The starting design was a 65-residue helical minibinder that lay with its second and third helices against the C-terminal region of its target, the Gp6 protein from Clostridia.

Target sequence: MLKELKDKLKVTWNDEDGDLQRSLESGKEYLDGIAGTSLNFETSSFNKELLFEYCRYSYNNAIEYFEENFQRQLIQLQIQNVNLKEEYGENLC

Starting binder sequence: SMEKEVEKIVKKANRVAKEKKSLQAYRKTLVIDGLKLLVRELPNASKEEIRKRAQPMLDEILDSQ

In silico complex, binder last:
Amino acid sequence: MLKELKDKLKVTWNDEDGDLQRSLESGKEYLDGIAGTSLNFETSSFNKELLFEYCRYSYNNAIEYFEENFQRQLIQLQIQNVNLKEEYGENLC
Amino acid sequence: SMEKEVEKIVKKANRVAKEKKSLQAYRKTLVIDGLKLLVRELPNASKEEIRKRAQPMLDEILDSQ
């Protein structure tokens, strides 16, 4: 995953690998919190691309704008991952 | 009416967001209450249909804000 992120950011040097790895970990924790469950970032291209955008915003010192700029994608993440049975009891399909 | 129920959801989401100073609280309220509304209005719809209909409803709310 770090190699894919570096390719997206066009980072060819290794000096920032620790910072980028921490950004991946922070992004995963943030998105899991938004979704209310643990997400798969390897099998879902939507989840992976959203994680990489989080990391790109972090890398460019723009993380304070991420949540506002990706509101629709964050809502999509929540809609797709909400447990309709658990949130609304047995009266949900 | 459906429009009236959506207005209640938006007012609640705006109030919650202001109290908590949080876009996350805003989105959570919209999604949870919006899905609850759709389940009530479409009692025979599958989970997949409810999710499919929720996205454009919530997108329209965001576009109108």

All structures here were predicted, and every outcome was computed from them rather than measured. In the middle of the interface, binder Val31, Ala54 and Leu58 gathered around target Ile75 and Ile79. Toward one end, binder Arg27 and Asp63 formed salt bridges with target Glu67 and Arg72, respectively. Toward the other, binder Arg51 hydrogen-bonded to the target backbone, and binder Leu35 rested against target Leu84 and Tyr88.

The first round put glutamate in place of binder Lys28, which only grazed target Gln78. Predicted affinity decreased sharply, and the variant could not be placed on the target with confidence. So faint a contact does not explain the loss, although the charge reversal may have mattered.

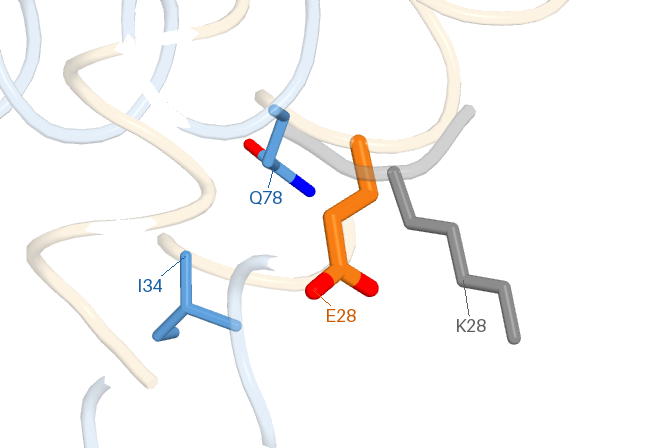
Glutamate (orange) in place of binder Lys28 (gray), overlaid on the earlier pose, with target Ile34 and Gln78 in blue. Dashes in these pictures mark polar contacts in a single prediction; the description keeps to bonds found in a majority of the models.

Round two tried threonine in place of the same Lys28, with leucine in place of Ser46, a binder loop residue that had no lasting contact with the target. The pair was far inferior by the score and gave no reliable binding mode. The effects of the two substitutions could not be separated.

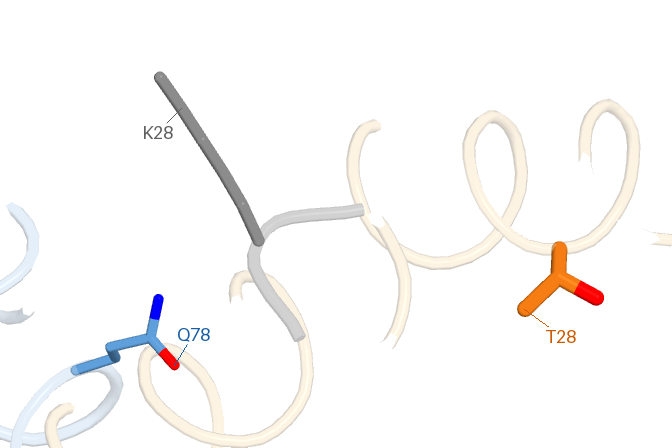
Threonine in place of binder Lys28, overlaid on the earlier pose beside target Gln78.

In round three, asparagine went in place of binder Val31, which nestled among target Ile75, Gln78 and Ile79. This was predicted to impair binding severely, and the binder's position became uncertain. Burying a polar amide against two isoleucines probably cost it its bonds to water and offered little in return.

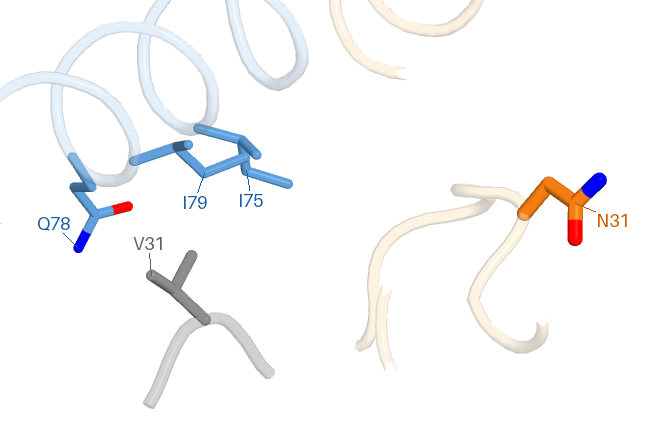
Asparagine in place of binder Val31, overlaid on the earlier pose with target Ile75, Gln78 and Ile79.

Round four put glutamate in place of Lys47, on the binder's third helix and against target Leu84. Predicted affinity increased, making this the best design so far. Glu47 still touched Leu84 and binder Ile50 joined it, while binder Gln24 lost a backbone hydrogen bond to target Glu67. A negative charge may have suited the neighborhood of target Lys85, though no salt bridge appeared.

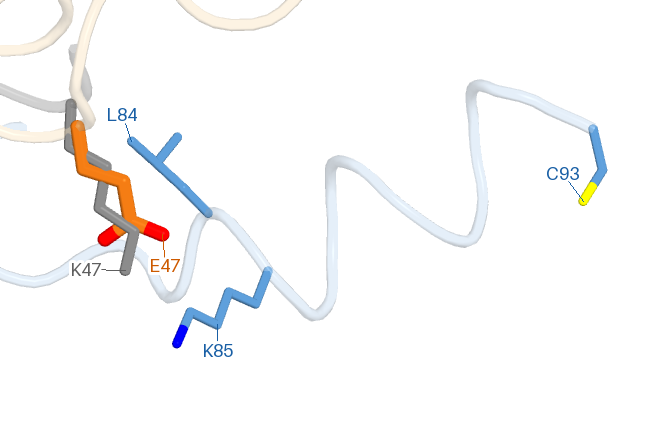
Glutamate in place of binder Lys47, with target Leu84, Lys85 and Cys93.

Round five gave the binder glutamine in place of Leu30, glutamate in place of both Ile32 and Ile50, and lysine back in place of Glu47. Leu30 had brushed target Ile75, Ile32 now lay against target Val82 and Glu87, and the other two met target Leu84. Predicted affinity was far lower, with no dependable model of the complex. Making three hydrophobic side chains polar while undoing the previous gain offered several possible causes.

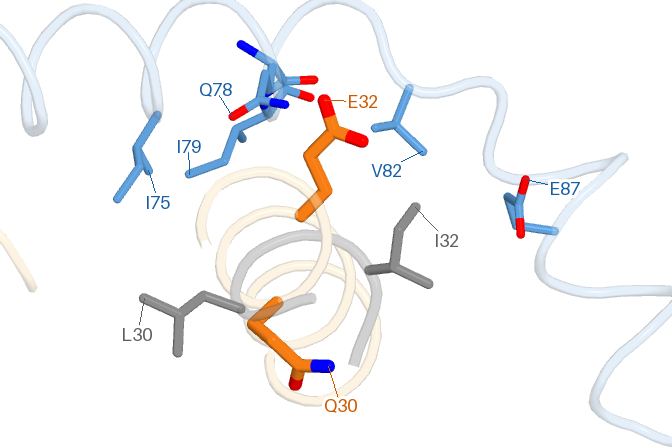
Glutamine and glutamate in place of binder Leu30 and Ile32, overlaid on the earlier pose near target Ile75, Val82 and Glu87.

In round six the binder received valine in place of Arg27, serine in place of Gln55, and tyrosine in place of both Lys28 and Leu58. Besides its salt bridge, Arg27 had hydrogen-bonded to target Gln71 and lain along Leu74 and Ile75. Lys28 had skimmed target Gln78, Gln55 had touched target Gln76 and Ile79, and Leu58 had covered both central isoleucines. The variant was greatly inferior by the score, and no trustworthy pose emerged. Crowding by tyrosine in the center was one plausible contributor.

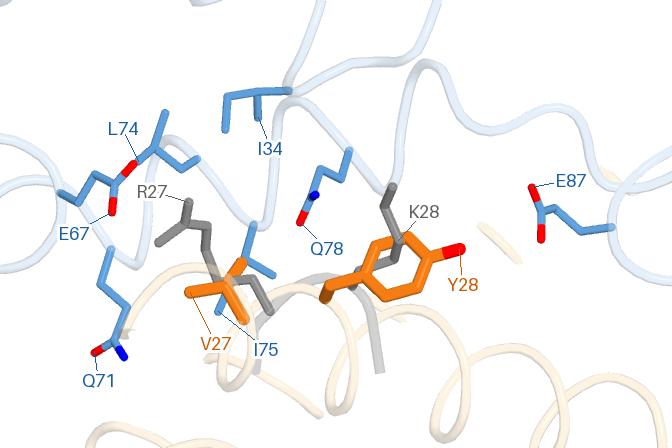
Valine and tyrosine in place of binder Arg27 and Lys28, with target Glu67, Gln71, Leu74, Ile75 and Gln78.

Round seven combined methionine in place of binder Arg27 with lysine in place of Val39, arginine in place of Gln55 and alanine in place of Leu62. On the target, Arg27 had paired with Glu67, Val39 had touched Tyr88, Gln55 had met Gln76 and Ile79, and Leu62 had leaned on Arg72 and Ile75. Predicted affinity was essentially unchanged, and the variant was not kept. Met27 held on to target Gln71, Leu74 and Ile75, and binder Gln24 hydrogen-bonded to target Glu67, but the other three substituted positions all gave up some contact. Gains and losses may have cancelled.

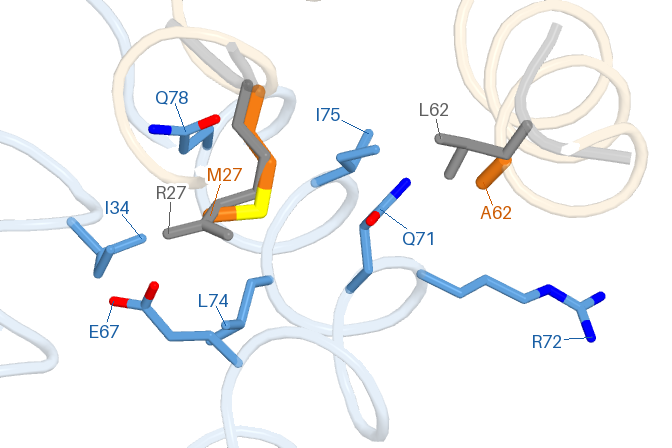
Methionine and alanine in place of binder Arg27 and Leu62, with target Glu67, Gln71, Arg72, Leu74 and Ile75.

Round eight put leucine in place of binder Arg51 and methionine in place of binder Leu62, the neighbor of target Arg72 and Ile75. Arg51 had hydrogen-bonded to the backbone of target Ile79 and Val82 while resting on Ile79 and Leu84. Predicted affinity decreased steeply. Leu51 reached only target Leu84, Met62 traded target Arg72 for Gln71, and binder Val31 and Ala54 lost some central packing. Leucine cannot replace arginine's hydrogen bonds, which was a likely cause, although methionine may have contributed.

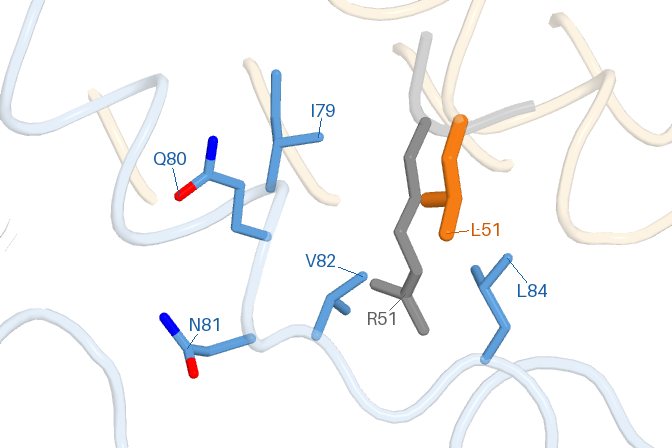
Leucine in place of binder Arg51, with target Ile79, Gln80, Asn81, Val82 and Leu84.

Round nine tested leucine in place of binder Val31, amid target Ile75, Gln78 and Ile79, and isoleucine in place of binder Glu47, next to target Leu84. Together they were predicted to impair binding greatly, leaving the pose unresolved. Leucine may have been too long for valine's niche, but the favorable glutamate was lost too.

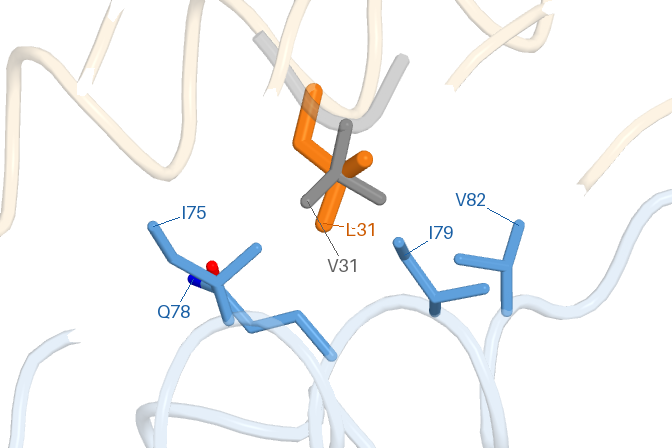
Leucine in place of binder Val31, with target Ile75, Gln78, Ile79 and Val82.

The only substitution in round ten was arginine in place of binder Lys36, which at this stage touched and hydrogen-bonded to target Asn91. Predicted affinity was much lower, and the binder found no convincing placement. The charge was conserved, and the contacts left so large a drop unexplained.

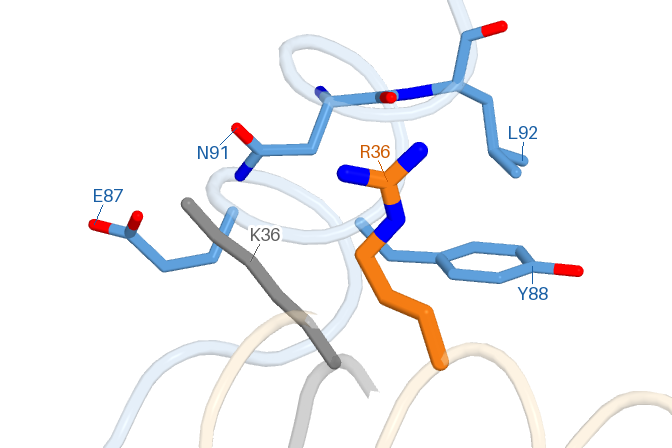
Arginine in place of binder Lys36, overlaid on the earlier pose with target Glu87, Tyr88, Asn91 and Leu92.

Round eleven paired methionine in place of binder Arg27, the salt-bridge partner of target Glu67, with valine in place of binder Thr29, which had no regular target contact. The result was superior by the score and became the best design so far. As in round seven, Met27 lay against target Gln71, Leu74 and Ile75, while binder Gln24 touched and hydrogen-bonded to target Glu67. Methionine plausibly suited this partly hydrophobic patch, but Val29, still away from the target, could have helped indirectly.

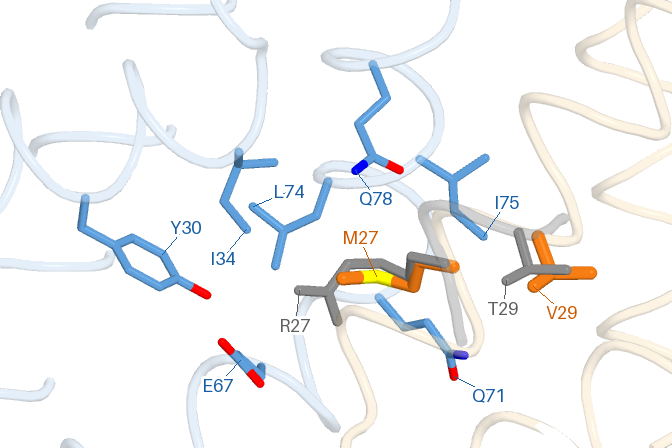
Methionine and valine in place of binder Arg27 and Thr29, with target Glu67, Gln71, Leu74 and Ile75.

Round twelve put isoleucine in place of both Val6 and Val39 of the binder, neither of which then touched the target consistently. The variant was level by the score and was set aside. Ile6 stayed out of the interface, while the longer side chain at position 39 reached target Leu84 and Tyr88. This extra packing at the rim apparently added little.

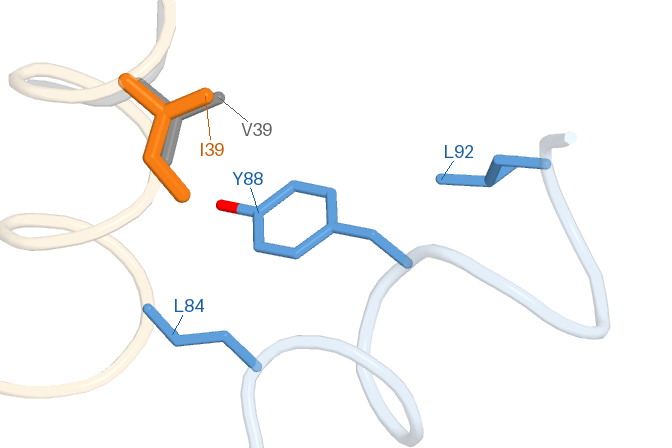
Isoleucine in place of binder Val39, with target Leu84, Tyr88 and Leu92.

Round thirteen altered the binder's second helix, with leucine in place of Ile32, glutamate in place of Asp33, arginine in place of Lys36 and isoleucine in place of Val39. In the best design so far, only Ile32 among these had firm contacts, with target Val82 and Glu87. Predicted affinity was higher, and all four substitutions were carried forward.

Leu32 kept those partners and added a backbone hydrogen bond to target Tyr88. Binder Arg36 and Ile39 also met that tyrosine, as did Leu35, which left target Leu84. Ile39 reached target Leu92 as well, while Glu33 stayed clear. Enclosing the aromatic ring probably helped, though no single substitution could be credited. Arg36 had fared very poorly alone, so its effect seemed to depend on the surrounding sequence.

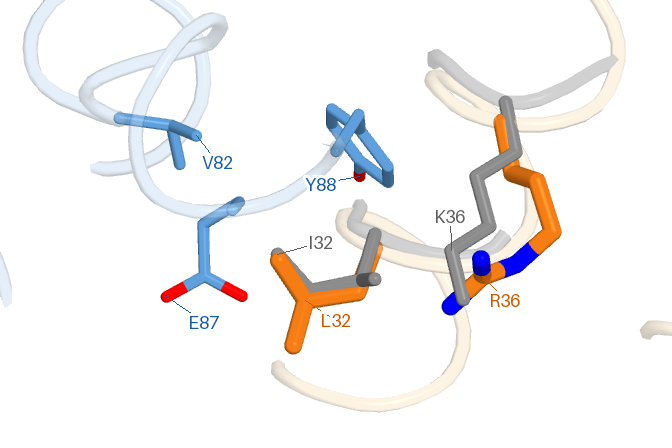
Leucine and arginine in place of binder Ile32 and Lys36, with target Val82, Glu87 and Tyr88.

In round fourteen the binder took glutamine in place of Tyr26, asparagine in place of Lys28, tryptophan in place of Asp59 and aspartate in place of Leu62. The first two had lightly touched target Gln71 and Gln78, respectively. Asp59 had formed a salt bridge with target Arg72, and Leu62 had covered target Arg72 and Ile75. Predicted affinity decreased greatly, and the arrangement of the chains was uncertain. Removing a salt bridge while putting a charge beside Ile75 may have undermined this end of the interface.

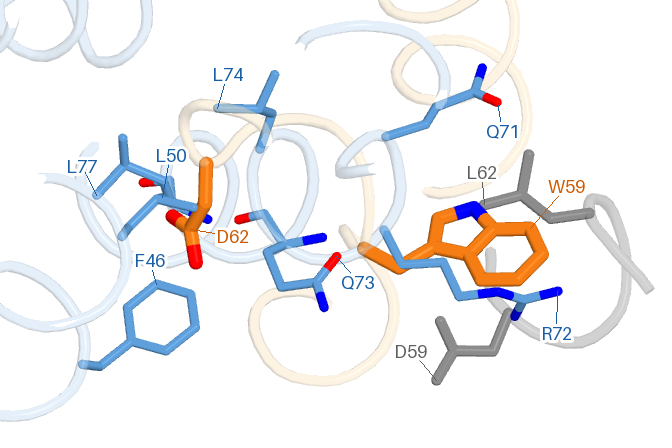
Aspartate and tryptophan in place of binder Leu62 and Asp59, overlaid on the earlier pose near target Gln71, Arg72 and Gln73.

Round fifteen gave the binder methionine in place of Gln24, alanine in place of Arg51, serine in place of Gln55 and tyrosine in place of Asp59. On the target, Gln24 had hydrogen-bonded to Glu67, Arg51 had held the backbone of Ile79 and Val82, Gln55 had touched Gln76 and Ile79, and Asp59 had paired with Arg72. By the score, the variant was far inferior. Met24 touched target Ile34 and Glu67 without the hydrogen bond, and Ala51 scarcely reached target Ile79. Ser55 and Tyr59 both hydrogen-bonded to target Gln76, but this apparently could not make up for the polar contacts lost.

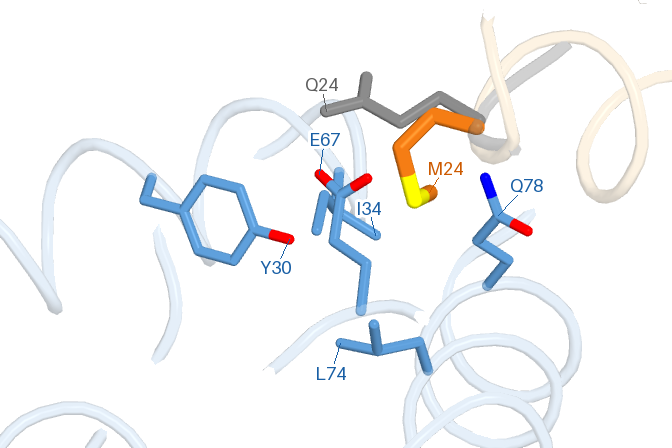
Methionine in place of binder Gln24, with target Tyr30, Ile34 and Glu67.

Round sixteen put isoleucine in place of binder Leu32, lysine in place of Glu47, leucine in place of Ala54 and tryptophan in place of Gln55. Leu32 had contacted target Val82, Glu87 and Tyr88, Glu47 had met target Leu84, and the other two had bordered target Ile79. The set was predicted to impair binding heavily. Trp55 spread over target Arg72, Ile75, Gln76 and Ile79, but binder Val31 lost target Ile75 and binder Arg51 lost target Gln80. Ile32 retained the backbone hydrogen bond to target Tyr88, so that bond did not require leucine. The added bulk may have disturbed the central fit, and the return of Lys47 may also have cost something.

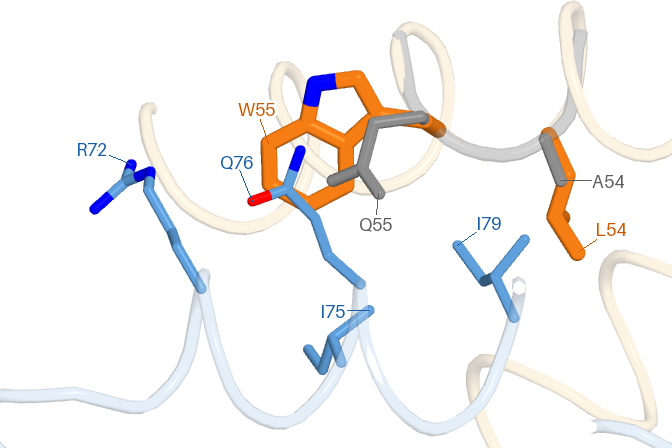
Tryptophan and leucine in place of binder Gln55 and Ala54, with target Arg72, Ile75, Gln76 and Ile79.

The best design overall came from round thirteen, with a confidently modelled interface and a predicted affinity far higher than at the start. It had acquired Met27, Val29, Leu32, Glu33, Arg36, Ile39 and Glu47.

Final binder sequence: SMEKEVEKIVKKANRVAKEKKSLQAYMKVLVLEGLRLLIRELPNASEEEIRKRAQPMLDEILDSQ

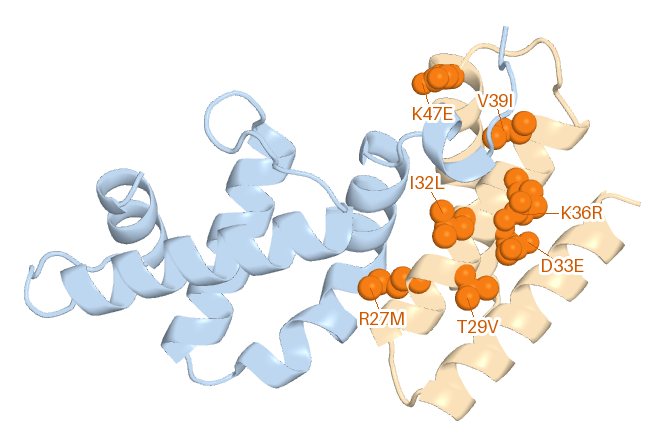
The final complex, with the target in pale blue, the binder in pale orange and the side chains that differ from the start as orange spheres.

The predictions favored a binder that covered target Leu74, Ile75 and Ile79 with closely fitting hydrophobic side chains, supplied by Met27, Val31, Ala54, Leu58 and Leu62. At one end of this core, they favored binder Leu32, Leu35, Arg36 and Ile39 as a group around target Tyr88, and glutamate over lysine at binder position 47, beside target Leu84. The best design also kept its polar anchors: binder Arg51 on the backbone of target Ile79 and Val82, binder Gln24 on target Glu67, and binder Asp59 and Asp63 on target Arg72. The salt bridge from binder position 27 was dispensable.

The clearest thing to avoid, by these predictions, was a polar residue such as asparagine at binder position 31. Every variant that replaced binder Lys28 also fared much worse, for reasons its contacts did not reveal. Removing Arg51, enlarging positions 31, 54 or 58, and putting acids at positions 32, 50 or 62 were all disfavored, though each was tried only alongside other substitutions.